The target is a putative pterin-4-alpha-carbinolamine dehydratase from Pontibacillus: MSTLSQTEIKQKHEDIPQWEVKDEVEIERVYTFAQYKDGLEFVQQIGTIADEKDHHPSIRLEYKEVIVALTSHDVGGLTNRDFDLAQRFDEVYENRK

The starting antibody Fv, with heavy (H:) and light (L:) chains each numbered sequentially, is: VH: EVTLKESGPALVKPTQTLTLTCTFSGFSLSTSGVGVGWIRQPPGKALEWLANINYNIKNKYNPSLKNRLTISKDTSKNQVVLTMTNMDPVDTATYYCARVVFRYINVWGQGTMVTVSS VL: DIQMTQSPSSLSASVGDRVTITCLASEDVDNGLAWYQQKPGKAPKLLIYAAFVLQSGVPSRFSGSGSGTDYTLTISSLQPEDFATYYCQQGYSYPLTFGGGTKVEIK

Backbone model:
């Protein structure tokens, strides 16, 4: 498994436009919630997905936000796993609405 | 609250073109990953996916019905239209429109029964 | 196209029973799987997506499990309102495809 090229990152980013691409090695999204407990539940759901996929984000739970960051540490950059997992998290967020 | 409602003819003659309109509320087609899909169900039979339309992704169609289906949207009216040409009695089914989140059908309309007969 | 095979096609069970429905995909669908409940004369309702994530408002007696090609819907304690037909659906690749359904009848 190898890191994605700049062109590949741009293409994959089109599927998850609310994520920010940082330094071509990380993607990050801030999810917002009306209540703290909604963010906590979201963290539990995406954590379970991460375990099932054996690929784990950095997660920061704030009062009304959850900040999620993804990179593939084993290869030192972004891979398809990062973008696929980001889409799975976006699915959870939108299905909760 | 997310809602979708199908409208169109209840009876269509063989060879005619079916046009169904989905009027939705409570969400926007401007959100990436969120779209409207059409699914049908012949009486007493399983569900069959027809087509999806999303914000900025190429429309997707069931290849078993290729060249018969066209899906379009009018975002100013919160409407999605499905057109299905050359209708046949085997196309008799309940037709549902639905909110699709990426690859799952999140909220379904009530459905509209379409009978194809002479 | 990915074919989805559900088993059993129908079953009868008593209130309180644990019910298990199986869905087999012809190819690995990577947890891109949903379960729907459909009561007679009604539209389907999403129960579970991503193989195991419970949709909001769905009772906790419903659960999903599995991976790869083999997936299971479990109802831990069947209730009278669970009389319905259940469908699996893969979302891994287009065309989206459904299983043939499992009709659950309450004794």
């Amino acid at each position: 498994m190898s890191t994605l090229s700049q062109t590949e990152i741009k293409q994959k980013h089109e599927d998850i436009p609310q994520w920010e691409v940082k330094d071509e090695v990380e993607i990050e999204r801030v999810y917002t919630f009306a209540q703290y407990k909604d963010g906590l539940e979201f963290v539990q759901q995406i954590g379970t997905i991460a375990d099932e996929k054996d690929h784990h984000p950095s997660i920061r739970l704030e009062y009304k936000e959850v900040i999620v960051a993804l990179t593939s540490h084993d290869v030192g950059g972004l891979t398809n796993r990062d973008f696929d997992l980001a889409q799975r998290f976006d699915e959870v967020y939108e299905n909760r609405k | 609250e997310v809602t979708l409602k199908e409208s169109g003819p209840a009876l269509v003659k063989p060879t005619q073109t079916l046009t169904l309109t989905c009027t939705f509320s409570g969400f926007s087609l401007s959100t990436s990953g969120v779209g409207v899909g059409w699914i049908r169900q012949p009486p007493g039979k399983a569900l069959e996916w027809l087509a999806n339309i999303n914000y900025n992704i190429k429309n997707k169609y069931n290849p078993s019905l290729k060249n018969r289906l066209t899906i379009s949207k009018d975002t100013s009216k919160n409407q999605v239209v499905l057109t299905m040409t050359n209708m046949d009695p085997v196309d008799t089914a309940t037709y549902y429109c639905a909110r699709v989140v990426f690859r799952y059908i999140n909220v379904w309309g009530q459905g509209t029964m379409v009978t194809v007969s002479s | 196209d990915i074919q989805m095979t559900q088993s059993p096609s129908s079953l009868s069970a008593s209130v309180g029973d644990r019910v298990t429905i199986t869905c087999l995909a012809s190819e690995d669908v990577d947890n891109g799987l949903a379960w729907y409940q459909q009561k007679p004369g009604k539209a389907p309702k999403l129960l579970i997506y991503a193989a195991f994530v419970l949709q909001s408002g769905v009772p906790s007696r419903f659960s999903g499990s599995g991976s790869g090609t083999d997936y299971t819907l479990t109802i831990s304690s069947l209730q009278p309102e669970d009389f319905a037909t259940y469908y699996c659906q893969q979302g891994y690749s287009y065309p989206l495809t459904f299983g043939g359904g499992t009709k659950v009848e309450i004794k």

All structures and binding outcomes here are computed predictions, not measurements.

The first variant carries H:Y104N in CDR-H3, a mutation that would probably improve binding greatly. The tyrosine rests against target E91, whereas the asparagine hydrogen bonds to it. The surroundings shift too: H:R103 gives up its salt bridge to E91 but leaves the like-charged target R88, the backbones of L:D30 and L:N31 hydrogen bond to R88, and L:Y49 settles against E91. The gain may reflect both the new polar contact and this rearrangement. The variant becomes the current lead.

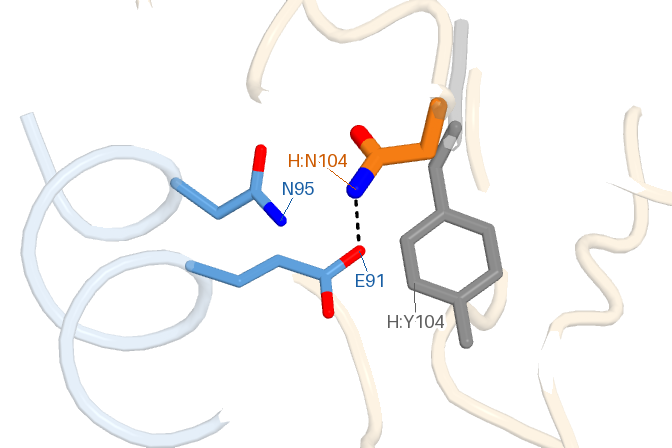
H:Y104N with target E91 and N95, showing the old side chain in gray, the new one in orange and target residues in blue. Throughout, dashed lines are the polar contacts of just the one model drawn; the text follows the consensus of the predictions, so the two can differ.

Applied to the current lead, L:F52L in CDR-L2 is predicted to be binding-neutral. Phenylalanine lies across target T48, I49 and E52, while leucine keeps only E52, and L:N31 and L:A50 lose contacts with target R88. The ring's broader coverage appears dispensable, but the lead keeps phenylalanine.

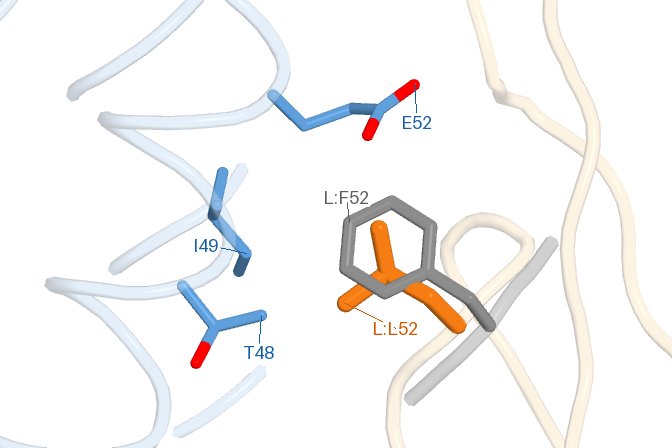
L:F52L with target T48, I49 and E52.

The L:G32R variant, altered in CDR-L1, seems in the prediction to bind more strongly than the current lead. Glycine only grazes target R88, whereas arginine reaches target D84 and forms a salt bridge. Nearby, L:D30 gains a salt bridge to R88, although L:N31 and L:A50 lose contacts there. The new charge pairs plausibly outweigh the cost of placing arginine near R88, and the mutation is carried forward.

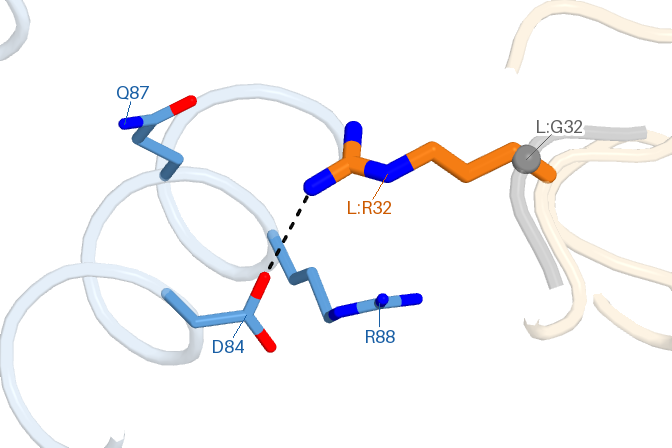
L:G32R with target D84, Q87 and R88.

If H:I57D is made in CDR-H2, binding is expected to be comparable. Neither isoleucine nor aspartate makes a lasting contact with the target, which may be why so sharp a change in chemistry matters little. The lead is unchanged.

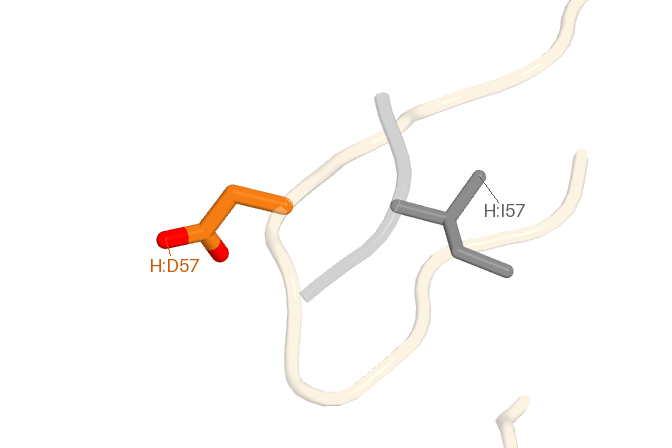
H:I57D, with the old binder overlaid on the new pose and no target residue near enough to draw.

For H:N104T, the prediction is that binding holds steady. Threonine hydrogen bonds to target E91 just as asparagine does. Taken with the earlier tyrosine, this suggests that the position favors a compact hydrogen bond donor, whether amide or hydroxyl. Asparagine stays.

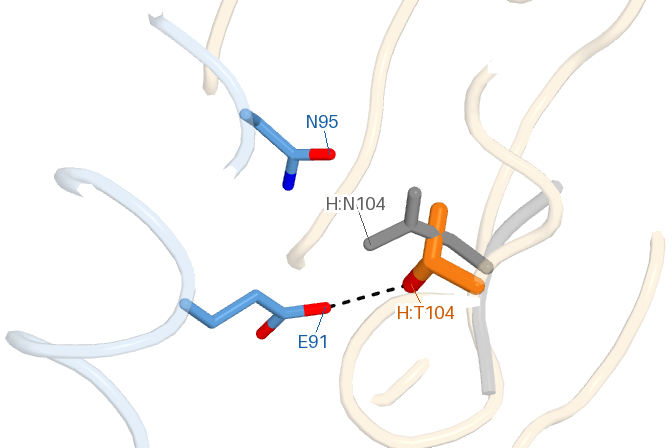
H:N104T with target E91 and N95.

If L:A50V were made in CDR-L2, binding would probably be compromised. Alanine brushes target E91, and valine adds only a glancing contact with target I49. These contacts do not explain the loss, though a branched side chain may crowd the loop. The mutation is dropped.

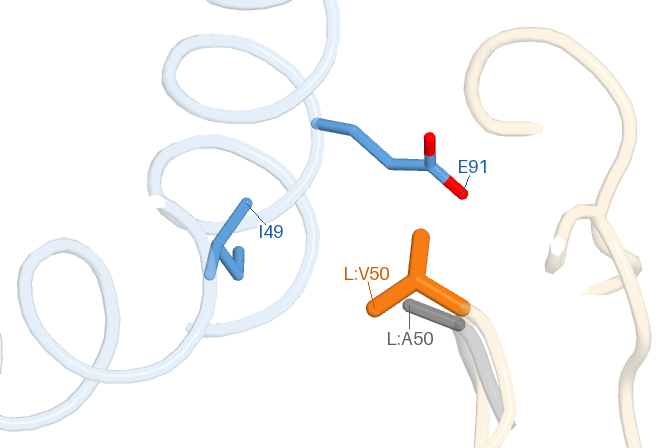
L:A50V with target I49 and E91.

In the current lead, H:R99K in CDR-H3 is computed to be neutral for binding. Arginine forms a salt bridge with target E94 and hydrogen bonds to its backbone, while lysine only skims target E94 and K97. A positive charge near E94 may be enough without arginine's exact geometry. The lead retains arginine.

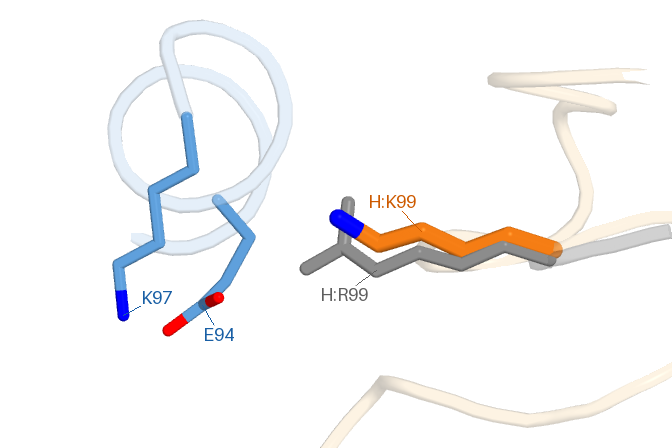
H:R99K with target E94 and K97.

The H:F102N variant, also in CDR-H3, appears in the model to bind less strongly than the current lead. Phenylalanine spreads over Q87, D90 and E91 on a target helix. Asparagine still touches E91 and hydrogen bonds to the Q87 backbone, but this apparently cannot replace the ring's packing. Even polar residues offer carbon surfaces for a ring to cover. The variant is set aside.

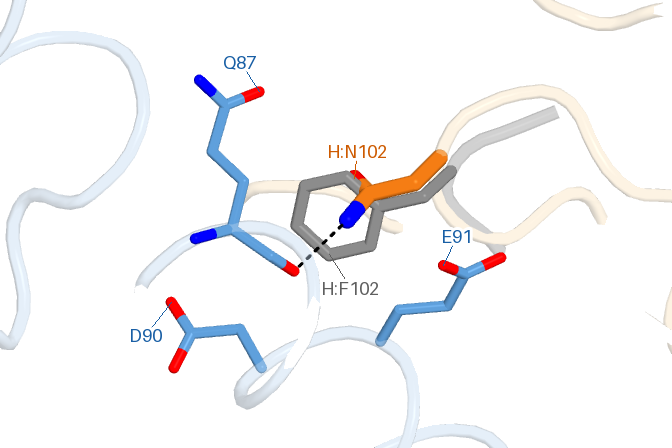
H:F102N with target Q87, D90 and E91.

If the neighboring mutation H:V101S is made, predicted binding is far poorer. Valine nestles among target E91, E94 and N95. Serine trades that packing for a hydrogen bond to N95, while H:F102 picks up contact with E94. The likely cost is the loss of a snug nonpolar fit against the helix, and valine is kept.

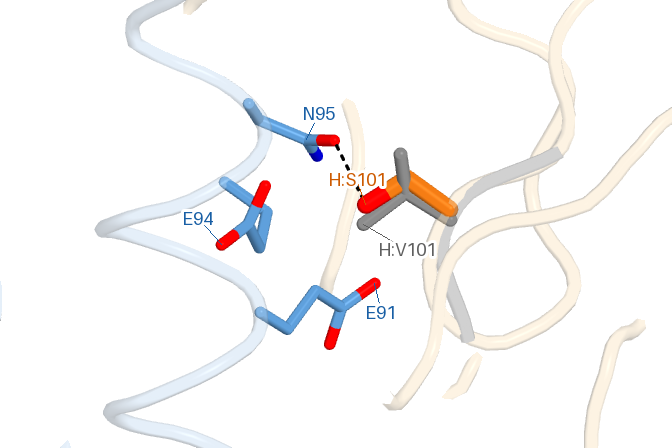
H:V101S with target E91, E94 and N95.

The computed verdict on H:N106D in CDR-H3 is that binding deteriorates sharply. Aspartate preserves the hydrogen bond to target N95, and H:N104 also gains one there. However, H:R99 loses its salt bridge to target E94, and L:Q55 its hydrogen bond to the N95 backbone. A negative charge beside this acidic helix may upset the surrounding polar network. The lead keeps asparagine.

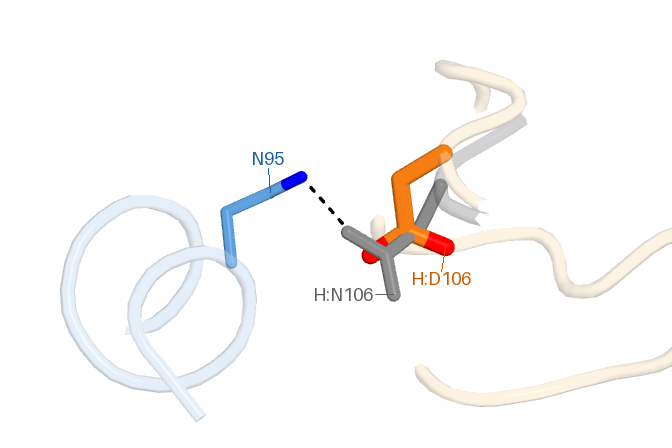
H:N106D with target N95.

Were H:V101Y made, binding would be expected to suffer severely. Tyrosine covers target D90, E91 and E94 but abandons valine's contact with N95. Although H:N104 gains contacts, H:S32 loses its hydrogen bond to the target D15 backbone, H:V34 leaves E94, and H:F102 leaves D90. The ring seems too large to fit without displacing its neighbors, and it is not adopted.

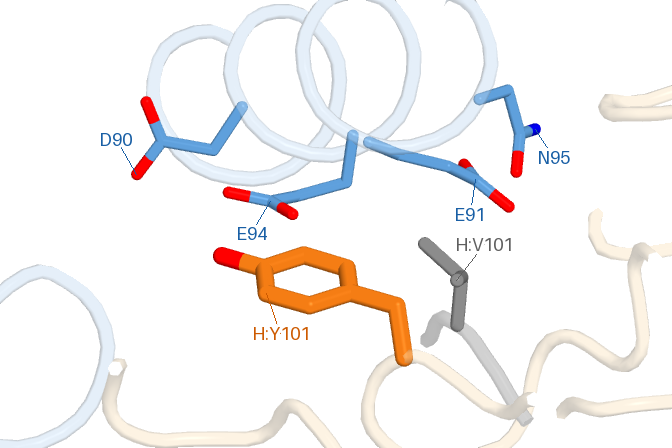
H:V101Y with target D90, E91, E94 and N95.

Introduced into the current lead, L:N31D in CDR-L1 neither favors nor disfavors predicted binding. Asparagine lightly touches target E52 and R88. Aspartate lies against target K53 and forms a salt bridge with it, but also sits near the negative E52. Attraction and repulsion may cancel, and the lead stays as it is.

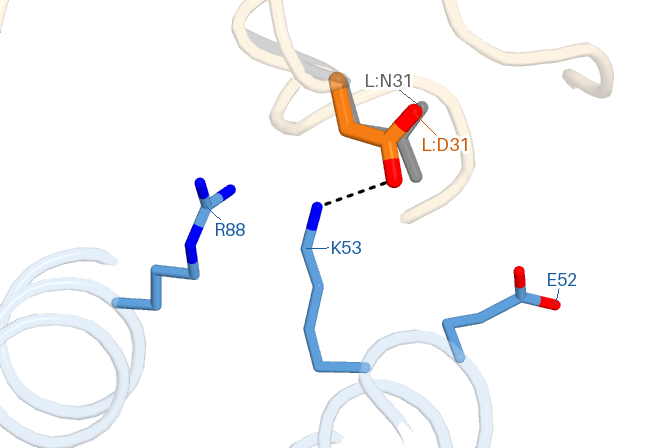
L:N31D with target E52, K53 and R88.

The framework variant L:Y49M is modelled as binding less strongly than the current lead. Methionine meets the same target residues as tyrosine: E91, V92 and N95. Around it, however, H:V101 and H:N104 lose their contacts with E91, and H:S32 its hydrogen bond to target D15. A new salt bridge from L:R32 to E91 and a hydrogen bond from H:N106 to the N95 backbone apparently do not compensate. Tyrosine, which may help position both chains, is retained.

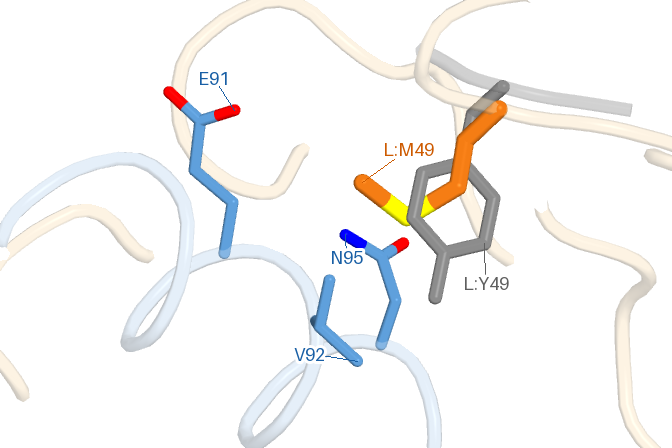
L:Y49M with target E91, V92 and N95.

If H:R99H is made, binding is expected to be poorer. Histidine loses arginine's hold on target E94 and finds no stable partner. It is shorter than both arginine and the tolerated lysine, and mostly uncharged at neutral pH, so reach and positive charge probably matter here. Arginine remains.

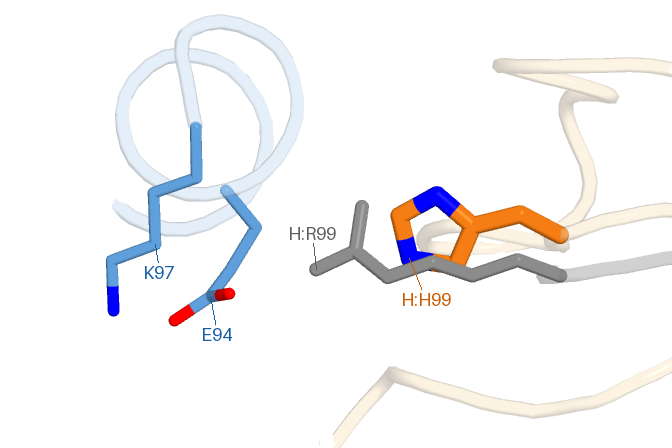
H:R99H with target E94 and K97.

For H:V101K, the upshot is that predicted binding deteriorates greatly. The variant cannot be placed reliably on the target, so no new contacts can be read from it. A long, charged side chain presumably fits poorly where valine sits among target E91, E94 and N95, despite the acidic surroundings. The mutation is discarded.

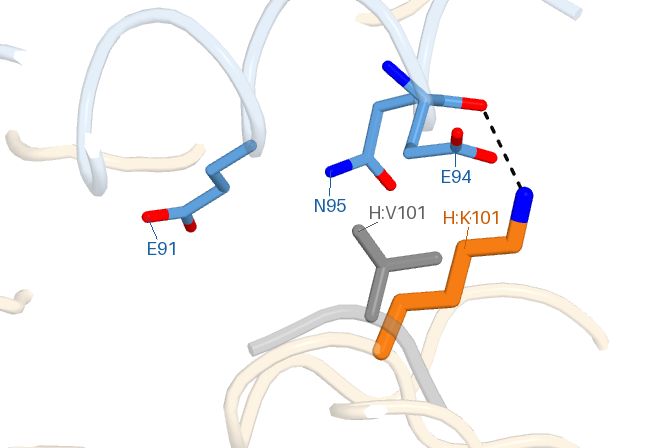
H:V101K with target E91, E94 and N95.

If L:A50G were made, binding would be expected to improve. Alanine's faint contact with target E91 disappears and glycine makes no persistent one, so direct contacts do not account for the gain. The order of glycine over alanine over valine suggests that less bulk or more backbone freedom helps the loop settle. This variant becomes the current lead.

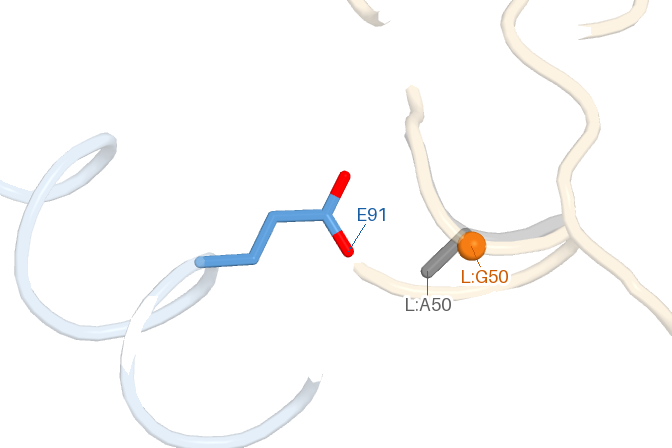
L:A50G with target E91.

Applied to this new lead, H:I57D is predicted to be binding-neutral. Once again, neither side chain engages the target. Elsewhere, H:S32 loses its hydrogen bond to the target D15 backbone and H:R99 comes near the like-charged target K97, with no evident net cost. Isoleucine stays.

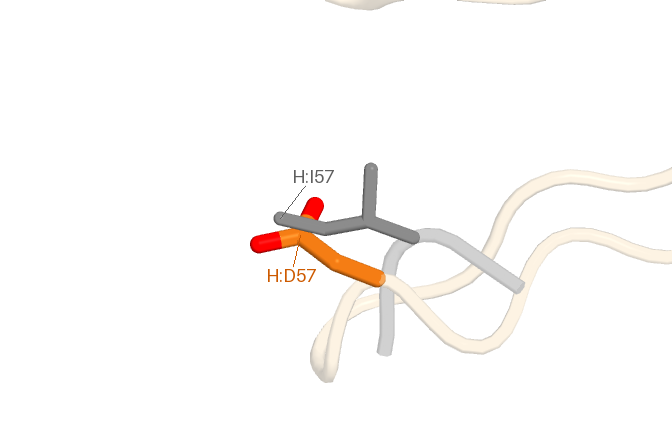
H:I57D, with no target residue close enough to show.

The L:L54D variant, in CDR-L2, seems by computation to bind about as strongly as the current lead. Leucine and aspartate both merely graze target Q45, so the position is probably too peripheral for the added charge to matter. The mutation is not carried forward.

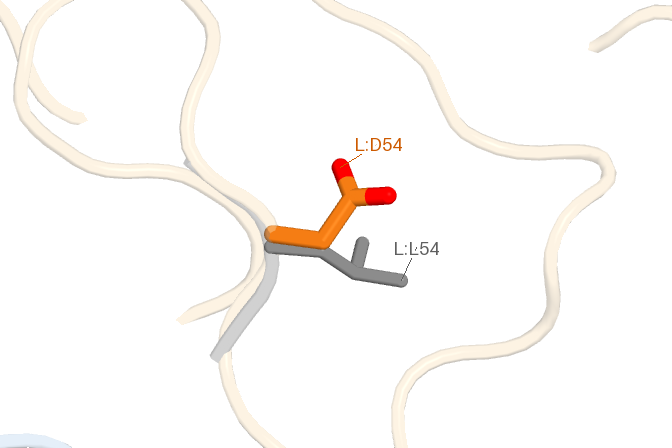
L:L54D, with no target residue within drawing range.

The best design overall combines H:Y104N, L:G32R and L:A50G. Its interface is modelled with confidence, and it is predicted to bind far better than the start. Its sequence is: VH: EVTLKESGPALVKPTQTLTLTCTFSGFSLSTSGVGVGWIRQPPGKALEWLANINYNIKNKYNPSLKNRLTISKDTSKNQVVLTMTNMDPVDTATYYCARVVFRNINVWGQGTMVTVSS VL: DIQMTQSPSSLSASVGDRVTITCLASEDVDNRLAWYQQKPGKAPKLLIYGAFVLQSGVPSRFSGSGSGTDYTLTISSLQPEDFATYYCQQGYSYPLTFGGGTKVEIK

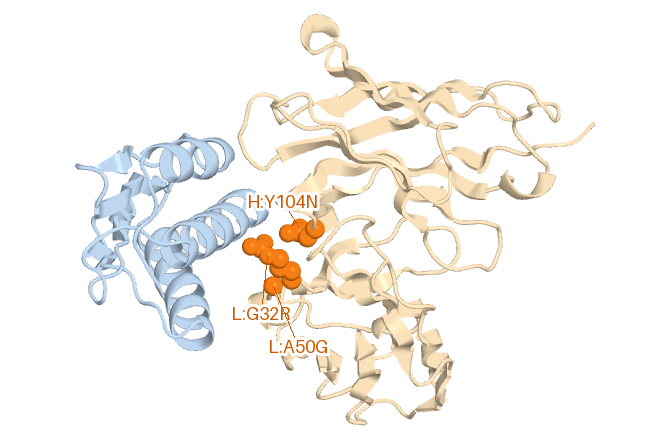
The final complex, with the target in pale blue, the binder in pale orange and side chains that differ from the start as orange spheres.

The predictions favor a binder that fits closely against the target's largely acidic helix from D84 to N95. CDR-H3 carries much of this interface, with a compact nonpolar valine at H:101, an aromatic ring at H:102, a small hydrogen bond donor such as asparagine or threonine at H:104, and neutral asparagine at H:106. A long, positive side chain, arginine or lysine, suits H:99 near target E94.

In the light chain, the predictions favor arginine at L:32 to pair with target D84, tyrosine at L:49 against target E91, V92 and N95, and glycine at L:50. There is more latitude at L:52, which accepts leucine, and at L:31, L:54 and H:57, which accept aspartate without predicted gain or loss.

The changes to avoid are a polar, bulky or charged replacement at H:101, negative charge at H:106, histidine at H:99, added bulk at L:50, and loss of the rings at H:102 and L:49. On this target, a new hydrogen bond or salt bridge does not by itself improve predicted binding, and it has to be weighed against the packing and neighboring contacts given up to make it.